# Mutational analysis of a nanobody against a DUF1641 domain-containing protein

The target was a DUF1641 domain-containing protein from Enterobacterales.

Target sequence: MPAADIDVMWTKLLKEDAGSRKMILEEIHELIRDGEIETAKGMLRTLIKVTCGFPAISNEVGRNSKSIMRMLSPDTDPGVKAFMAVVKAAERQSLKML

Starting nanobody, numbered sequentially along the chain: QVQLVESGGGLVQTGGSLRLSCAASGRTSSINAVGWFRQAPGKEREFVSSISKAGRITFYANSVKGRFTISRDNAKNTVYLQMNSLKAEDTAVYYCAALTDVMPNYLDERSYDYWGQGTQVTVSS

Co-folded model of the target and the binder:
């Protein structure tokens, strides 16, 4: 496999393969459990970007897309309820994909 | 800033097993994945296996699937490669490598920021 653009590679893999989406979600959940929140935010941001998109998350959780993107930015400290709502929305959207 | 040391290489007969270890030291909290690569004489270095920070994402080269298992012990900052059913084609210098990007290409050696010195694995028939 050639060394392609990282976003192109992840877009293809995560849109086309439910198993890969499950692996990413499991990693995110374990990172949260371990308190590795900065890594979890980065993985979650990428998962949303290359699968369902921020508008879908925005519609589900009732927060604008820019607020959600900032919540997942490095060194931000979102409220636990808001953060977990985004995690759960991303999980639901990822599991609905074929 | 991160040092990686491989161990566990050696000489083994075809069908045998070895377990390689990759011990990390230094700023280990920055490591988001560890991979194993190998290079046989006269060949390009090739991807073998990789494992994510929490261990839920693993990849294997097709040539080693079902025979090799990657695992990690975060308390010891150590990643293991269990190699079973070894073949002559597995003879190579094995390198562990670490990366710091959150969502990298786990398979591409150019994604890896730190490299160990390598350990020789020789499989005799």
């Amino acid at each position: 496999m050639p060394a392609a653009d990282i976003d192109v590679m992840w877009t293809k893999l995560l849109k086309e393969d439910a198993g890969s989406r499950k692996m990413i979600l499991e990693e995110i959940h374990e990172l949260i459990r371990d308190g590795e929140i900065e890594t979890a935010k980065g993985m979650l941001r990428t998962l949303i970007k290359v699968t369902c998109g921020f508008p879908a998350i925005s519609n589900e959780v009732g927060r604008n897309s820019k607020s959600i993107m900032r919540m997942l930015s490095p060194d931000t400290d979102p409220g636990v309820k808001a953060f977990m709502a985004v995690v759960k929305a991303a999980e639901r959207q990822s599991l609905k994909m074929l | 800033q991160v040092q990686l040391v491989e161990s566990g290489g050696g000489l083994v007969q075809t069908g045998g097993s070895l377990r390689l270890s990759c011990a990390a030291s230094g700023r280990t909290s920055s490591i988001n994945a560890v991979g194993w690569f190998r290079q046989a004489p006269g060949k390009e270095r090739e991807f073998v296996s990789s494992i994510s920070k929490a261990g839920r994402i693993t990849f294997y080269a097709n040539s080693v699937k079902g025979r090799f298992t990657i695992s990690r012990d975060n308390a010891k900052n150590t990643v293991y490669l269990q190699m079973n059913s070894l073949k002559a084609e597995d003879t190579a210098v094995y390198y562990c490598a670490a990366l710091t990007d959150v969502m990298p290409n786990y398979l591409d050696e150019r994604s890896y920021d730190y490299w160990g010195q390598g350990t020789q694995v020789t499989v005799s028939s």

All structures and binding effects described here were computed, and none was measured.

## CDR2 and the contacts with target E27 and W10

In the A54→P mutant, the predicted interaction with the target was greatly weakened relative to the starting binder, which served as the reference (the best design so far). Binder A54, in CDR2, had hydrogen-bonded through its backbone to target E27 and lain against E30 and L31 of the same helix. The mutant could not be placed reliably on the target. Proline lacks an amide hydrogen and restricts the backbone, so it probably disrupted the loop's grip on E27.

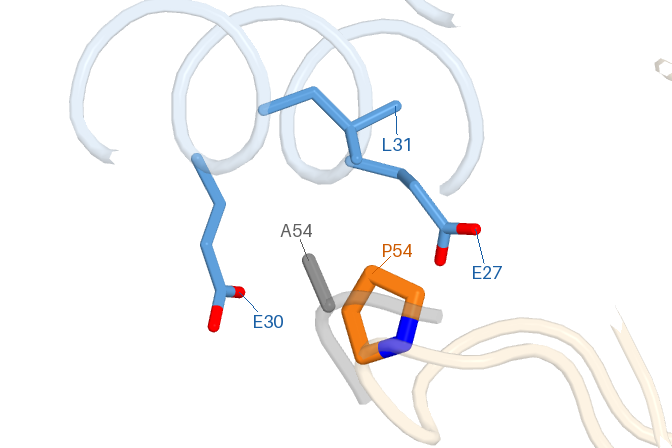
A54→P is shown with the old side chain in gray, the new one in orange and target residues E27, E30 and L31 in blue. The close-ups each come from a single predicted structure, whose polar contacts are dashed; a bond that most other predictions lack is treated as absent in the text.

R56→I rendered the binder more potent at binding the target, according to the prediction. Arginine had formed a salt bridge with target E30 and rested against E26 and E27. Isoleucine gave up the salt bridge but still touched all these glutamates, kept the backbone hydrogen bond to E27 and reached target M23, although binder G55 lost its own bond to E27. A compact nonpolar side chain apparently suited this helix face better than a flexible charged one. This mutant became the reference.

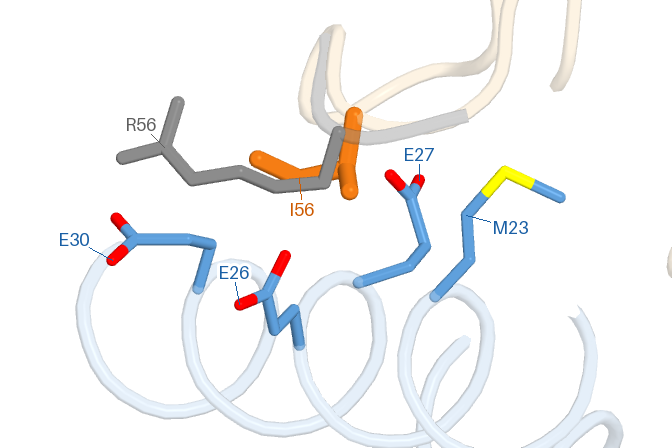
R56→I is shown beside target M23, E26, E27 and E30.

After N32→T + A54→Y + S111→Y, the binder was predicted to show a loss in affinity relative to the reference. In CDR1, T32 lost the hydrogen bond that asparagine had made to target T39. Y54 added a hydrogen bond to target D34, and Y111 in CDR3 reached target M1 and I6. However, binder K53 no longer lay against target L31 and E36, and binder I56 lost its backbone bond to E27. The new contacts seemed not to repay these losses, though no single mutation could be blamed.

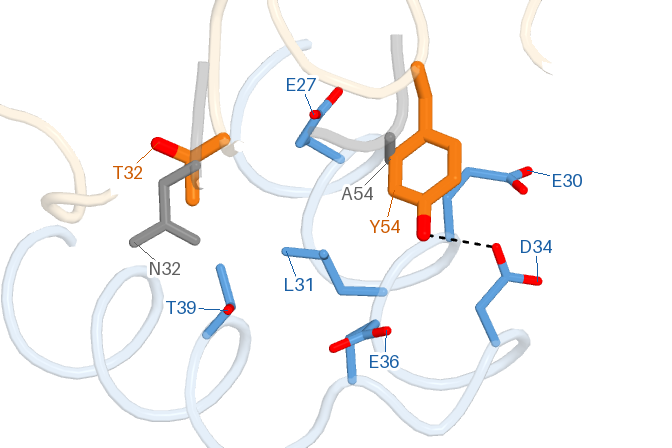
A54→Y and N32→T are shown with target E27, E30, L31, D34, E36 and T39.

What Y106→I produced was weaker predicted binding. The tyrosine, in CDR3, had rested against target W10, whereas isoleucine made no lasting contact with the target. A flat ring probably met the tryptophan in a way that a shorter, branched side chain could not.

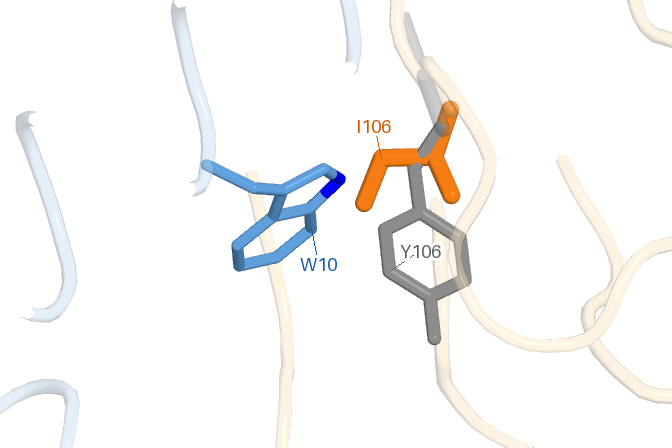
Y106→I is shown next to target W10.

In the A54→H mutant, the modelled interaction was greatly weakened. Histidine kept the contacts of alanine and added hydrogen bonds to target E27 and D34. As in the mutant carrying Y54, however, binder K53 came away from target L31 and binder I56 lost its backbone bond to E27; I56 also left target E30. A larger residue at position 54 appeared to unsettle its neighbours.

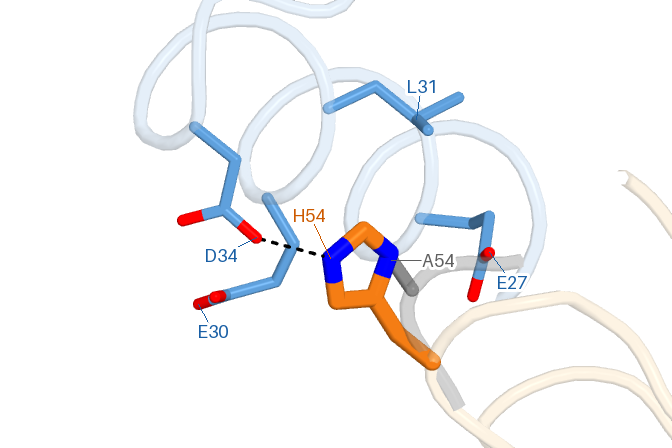
A54→H is shown with target E27, E30, L31 and D34.

## The target's N-terminus and the helix from M23 to L31

R110→K rendered the binder neither more nor less potent in the prediction, and the reference was retained. Both side chains at this CDR3 position only grazed target M1, so an exchange that conserved the positive charge had little to disturb.

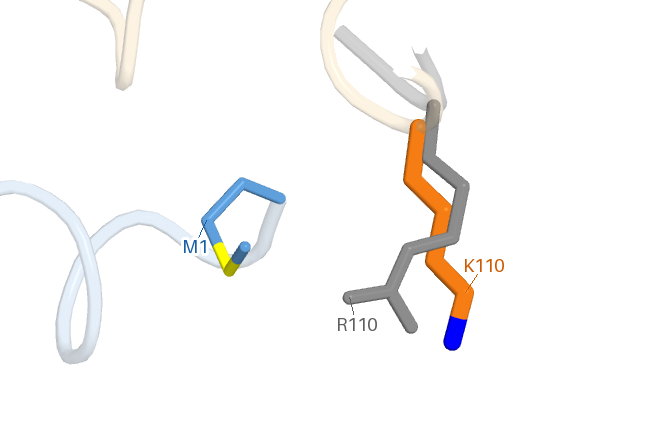
R110→K is shown near target M1.

After I56→Y, the binder was expected to lose affinity relative to the reference. Tyrosine kept the contacts with target E26, E27 and E30, and binder G55 regained its backbone bond to E27, but the contact with target M23 disappeared. This pattern resembled that of the original arginine, suggesting that the fit of isoleucine mattered more than added size.

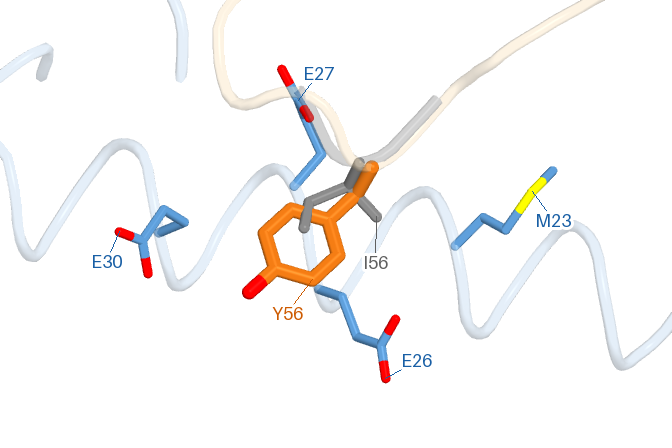
I56→Y is shown against target M23, E26, E27 and E30.

What I57→F + M103→L + S111→E produced was weaker computed binding. In the reference, binder I57 had touched only target E27, and phenylalanine extended this to M23 and I24. In CDR3, L103 reproduced the backbone bond of methionine to target W10 and its contacts with W10, I24, M43 and T46, while E111 merely brushed target M1. Apart from binder I56 leaving target E30, the contacts offered little explanation, and the mutations could not be separated.

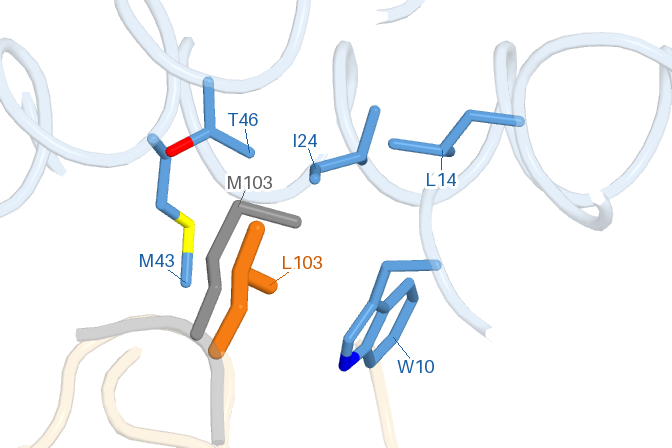
M103→L is shown among target W10, L14, I24, M43 and T46.

In the A54→L + I56→L + D108→V mutant, the predicted interaction was weakened. L54 kept the contacts of alanine, but binder K53 again lost target L31. L56 held target E26 and E27 while missing M23 and E30, so leucine did not reproduce the fit of its isomer. V108, like the aspartate before it, hardly reached target M1. Either CDR2 mutation could have accounted for the decline.

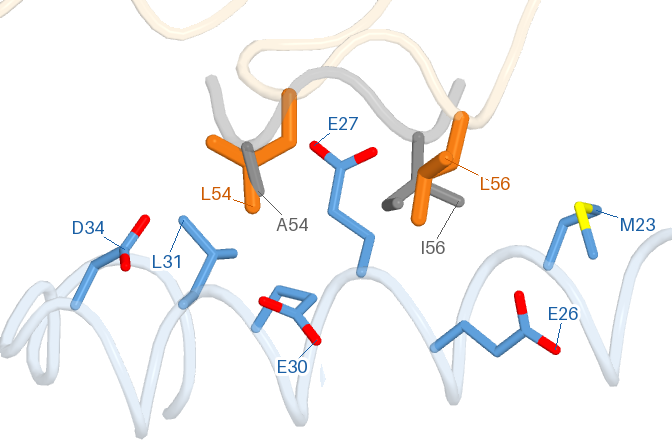
I56→L and A54→L are shown along target M23, E26, E27, E30, L31 and D34.

K53→Q + I57→Y + R110→L rendered the binder far less potent in the prediction, and no trustworthy arrangement of the complex emerged. Binder K53 had formed a salt bridge with target E36, a hydrogen bond to T39 and a backbone bond to E27. Binder I57 had touched target E27, and R110 had been peripheral. Neutral glutamine could not have kept the salt bridge, which was one plausible cause, although a bulky tyrosine at position 57 may also have interfered.

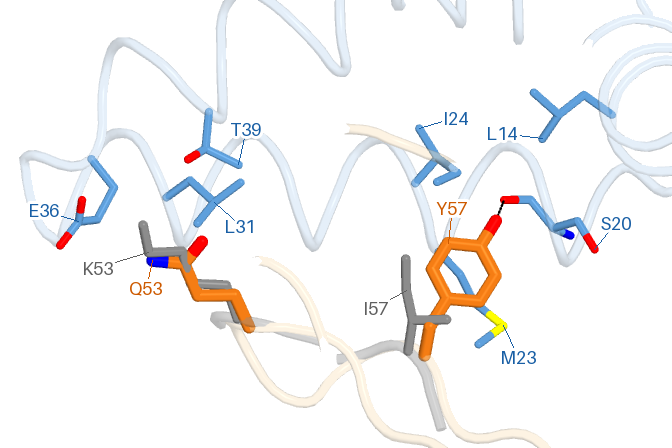
I57→Y and K53→Q are shown with target residues including M23, I24, L31, E36 and T39.

## CDR3 and the neighbouring CDR2 positions

After D101→R, the binder was predicted to show a gain in affinity over the reference. The aspartate, in CDR3, had made no persistent contact. Arginine came only lightly against target D5, and binder F59 gained a contact with target W10. So faint a direct contact suggested an electrostatic benefit, since a negative charge had been replaced by a positive one near an acidic target loop containing D5 and D7. The new reference carried R56→I + D101→R.

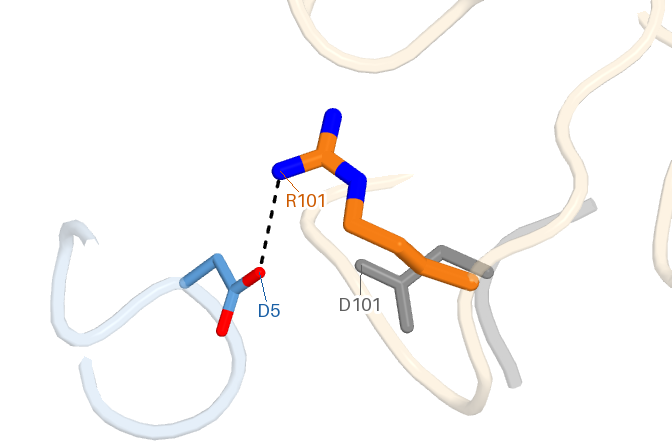
D101→R is shown near target D5.

What A54→H produced in this new background was again much weaker predicted binding. Alanine had bonded through its backbone to target E27 and fitted against E27, E30 and L31, whereas the mutant could not be positioned with any certainty. The repeated result supported the inference that this site needed a small residue.

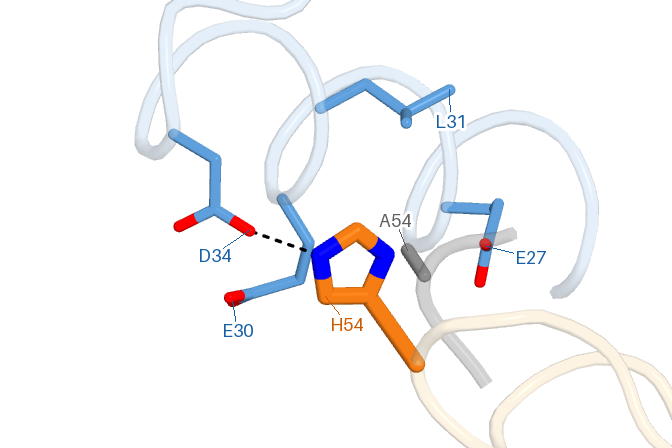
A54→H is shown beside target E27, E30, L31 and D34.

In the I57→T mutant, the modelled interaction was weakened. In the current reference, binder I57 lay against target W10, M23, I24 and E27. Threonine retained the nonpolar contact with M23 alone and formed hydrogen bonds to E27. A hydroxyl group probably suited this largely hydrophobic patch poorly, even with a hydrogen-bonding partner available.

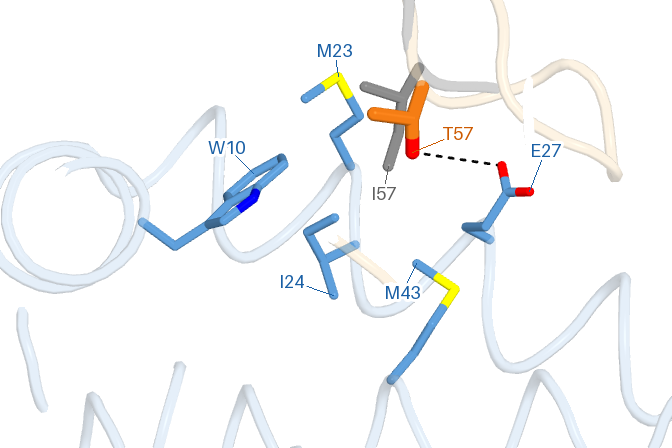
I57→T is shown with target W10, M23, I24, E27 and M43.

I56→H + V102→Y + M103→I rendered the binder far less potent in the prediction. H56 added a hydrogen bond to target E30, but CDR3 lost much of its hold. Binder V102 had sat against target G42 and M43, and tyrosine touched E38 instead. I103 met only target G42, abandoning the backbone bond to W10 and the contacts of methionine with W10, I24, M43 and T46. Binder F59 also left target W10. Loss of this hydrophobic anchor was the likeliest cause, though it could not be assigned to one mutation.

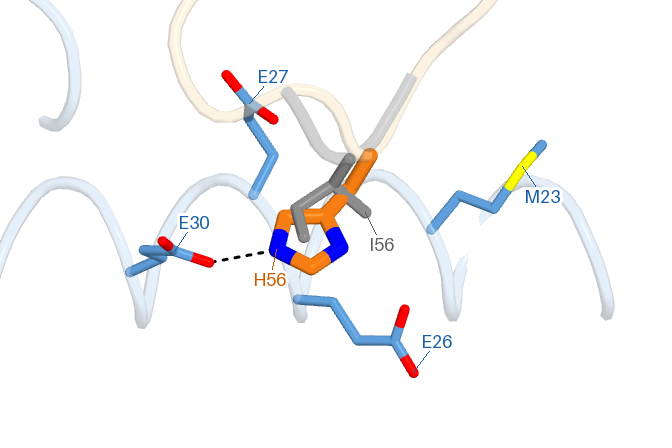
I56→H is shown against target M23, E26, E27 and E30.

After I57→V + N105→Y + L107→M, the binder was expected to lose affinity relative to the reference. V57 kept target M23 and E27 but no longer reached W10 or I24. Y105 extended the contact of asparagine with target M9 to M1, D5 and I6, and hydrogen-bonded to the D5 backbone, while M107 lost the marginal contact of leucine with M9. Binder F59 left target W10, and binder I56 left target E30. Wider coverage of the target's N-terminus apparently did not offset the losses, whose source was not isolated.

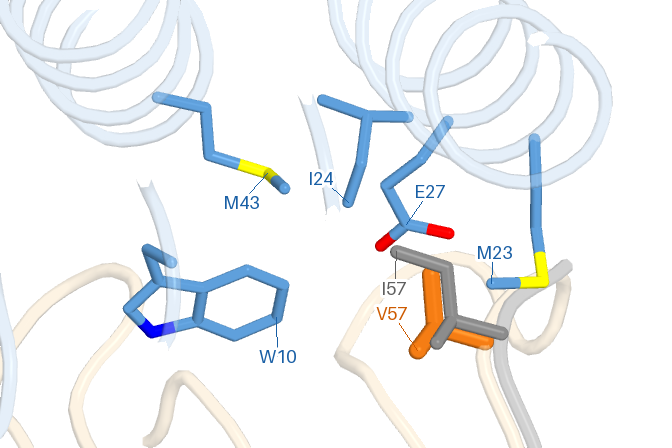
I57→V is shown with target W10, M23, I24, E27 and M43.

## The surfaces around target T39 and W10

What K53→R produced was weaker computed binding. Arginine preserved the salt bridge with target E36, the backbone bond to E27 and the contacts with L31 and T39, but it lost the hydrogen bond of lysine to T39. Positive charge alone therefore seemed insufficient, and the slimmer lysine probably fitted better among these residues.

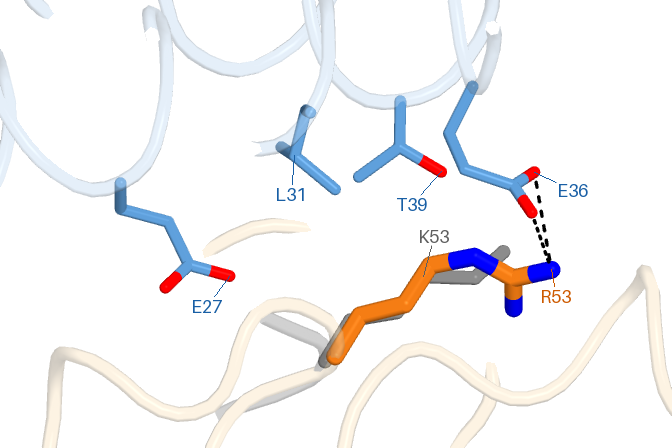
K53→R is shown among target E27, L31, E36 and T39.

In the V102→Y mutant, the predicted interaction was weakened. Tyrosine retained the contacts of valine with target G42 and M43 and added T39, so no lost contact explained the result. Because glycine has no side chain, the binder could approach this helix closely, and a large ring may have crowded it. This mutation may thus have contributed to the earlier decline when combined with I56→H + M103→I.

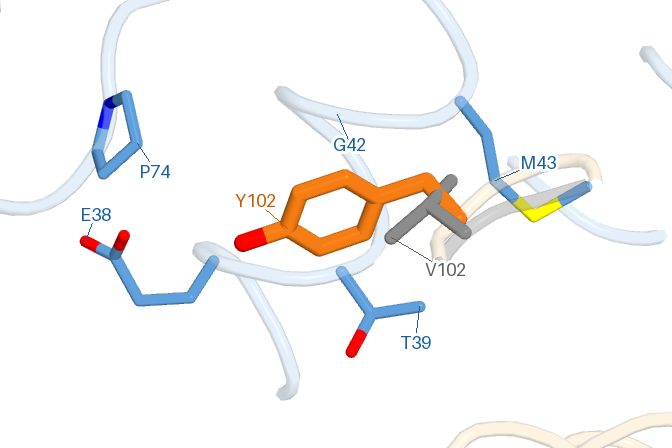
V102→Y is shown with target E38, T39, G42, M43 and P74.

Y106→H rendered the binder neither more nor less potent in the prediction, and it was not carried forward. Histidine only skimmed target M9 and W10, where tyrosine had lain firmly against W10. Set beside the loss with isoleucine, this suggested that a flat aromatic side chain was sufficient even with looser contact.

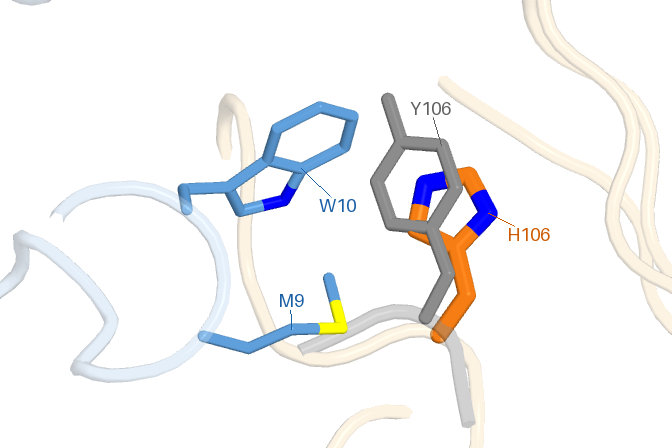
Y106→H is shown next to target M9 and W10.

After V34→M + I57→V + P104→G, the binder was predicted to show a gain in affinity over the reference, and all three mutations were kept. Position 34, in CDR1, had no stable target contact before or after. V57 touched only target M23, and G104 preserved the backbone bond of proline to target W10. Elsewhere, binder R101 gained a hydrogen bond to the target D5 backbone, binder L107 settled against target M9, and binder S52 closed on target E27. Glycine may have let CDR3 relax, or methionine may have altered the support beneath the loops. Neither was tested alone, and I57→V had also appeared in a mutant predicted to bind more weakly.

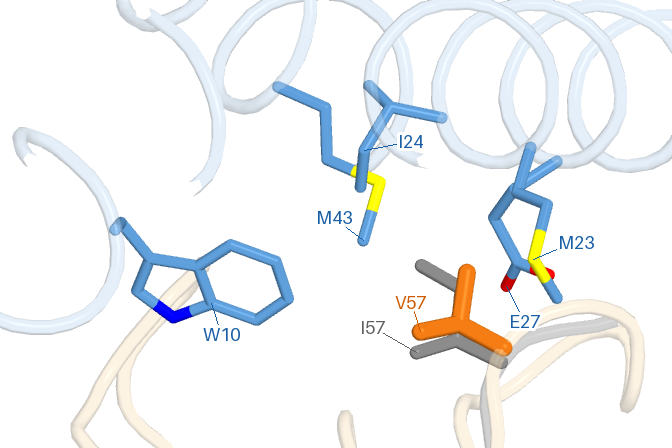
I57→V is shown beside target W10, M23, I24, E27 and M43.

## The interface as a whole

The best design carried V34→M + R56→I + I57→V + D101→R + P104→G. It was predicted to bind far better than the starting nanobody, and its interface was modelled with confidence.

Final sequence: QVQLVESGGGLVQTGGSLRLSCAASGRTSSINAMGWFRQAPGKEREFVSSISKAGIVTFYANSVKGRFTISRDNAKNTVYLQMNSLKAEDTAVYYCAALTRVMGNYLDERSYDYWGQGTQVTVSS

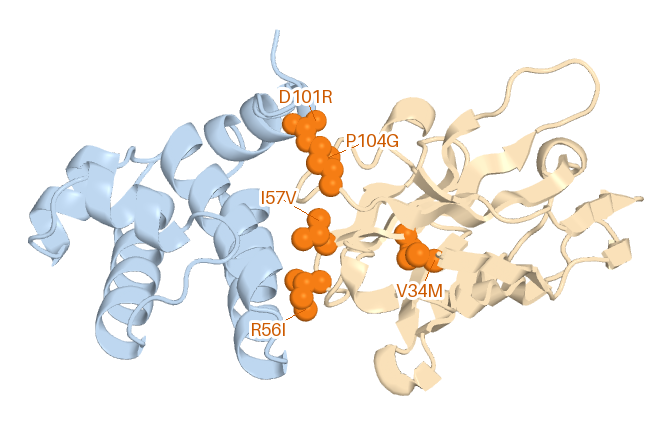
The whole final complex is shown with the target in pale blue, the binder in pale orange and the side chains that differ from the start as orange spheres.

The predictions favored a binder that held two neighbouring regions of this target. At the first, CDR2 gripped target E27 through the S52 side chain and the backbone of positions 53, 54 and 56. The preferred side chains were lysine at 53, paired with target E36; a small alanine at 54; isoleucine at 56, along the helix from target M23 to E30; and an aliphatic residue, isoleucine or valine, at 57 against target M23. Binder N32 supported this region with a hydrogen bond to target T39.

At the second, CDR3 hydrogen-bonded to target W10 through the backbone of positions 103 and 104, while binder M103 lay among target W10, I24, M43 and T46, and binder F59 flanked W10. Here the predictions favored a compact valine at 102 against target G42 and M43, a ring at 106, and arginine rather than aspartate at 101, near the acidic N-terminal loop. Glycine at 104 and methionine at 34 were supported only in combination.

The predictions disfavored proline or bulky residues at binder position 54, arginine at 53, tyrosine at 56 or 102, a polar threonine at 57 and isoleucine at 106. Added hydrogen bonds to target D34, or added contacts with target M1, brought no predicted gain in mutants that also loosened the hold around E27 or W10.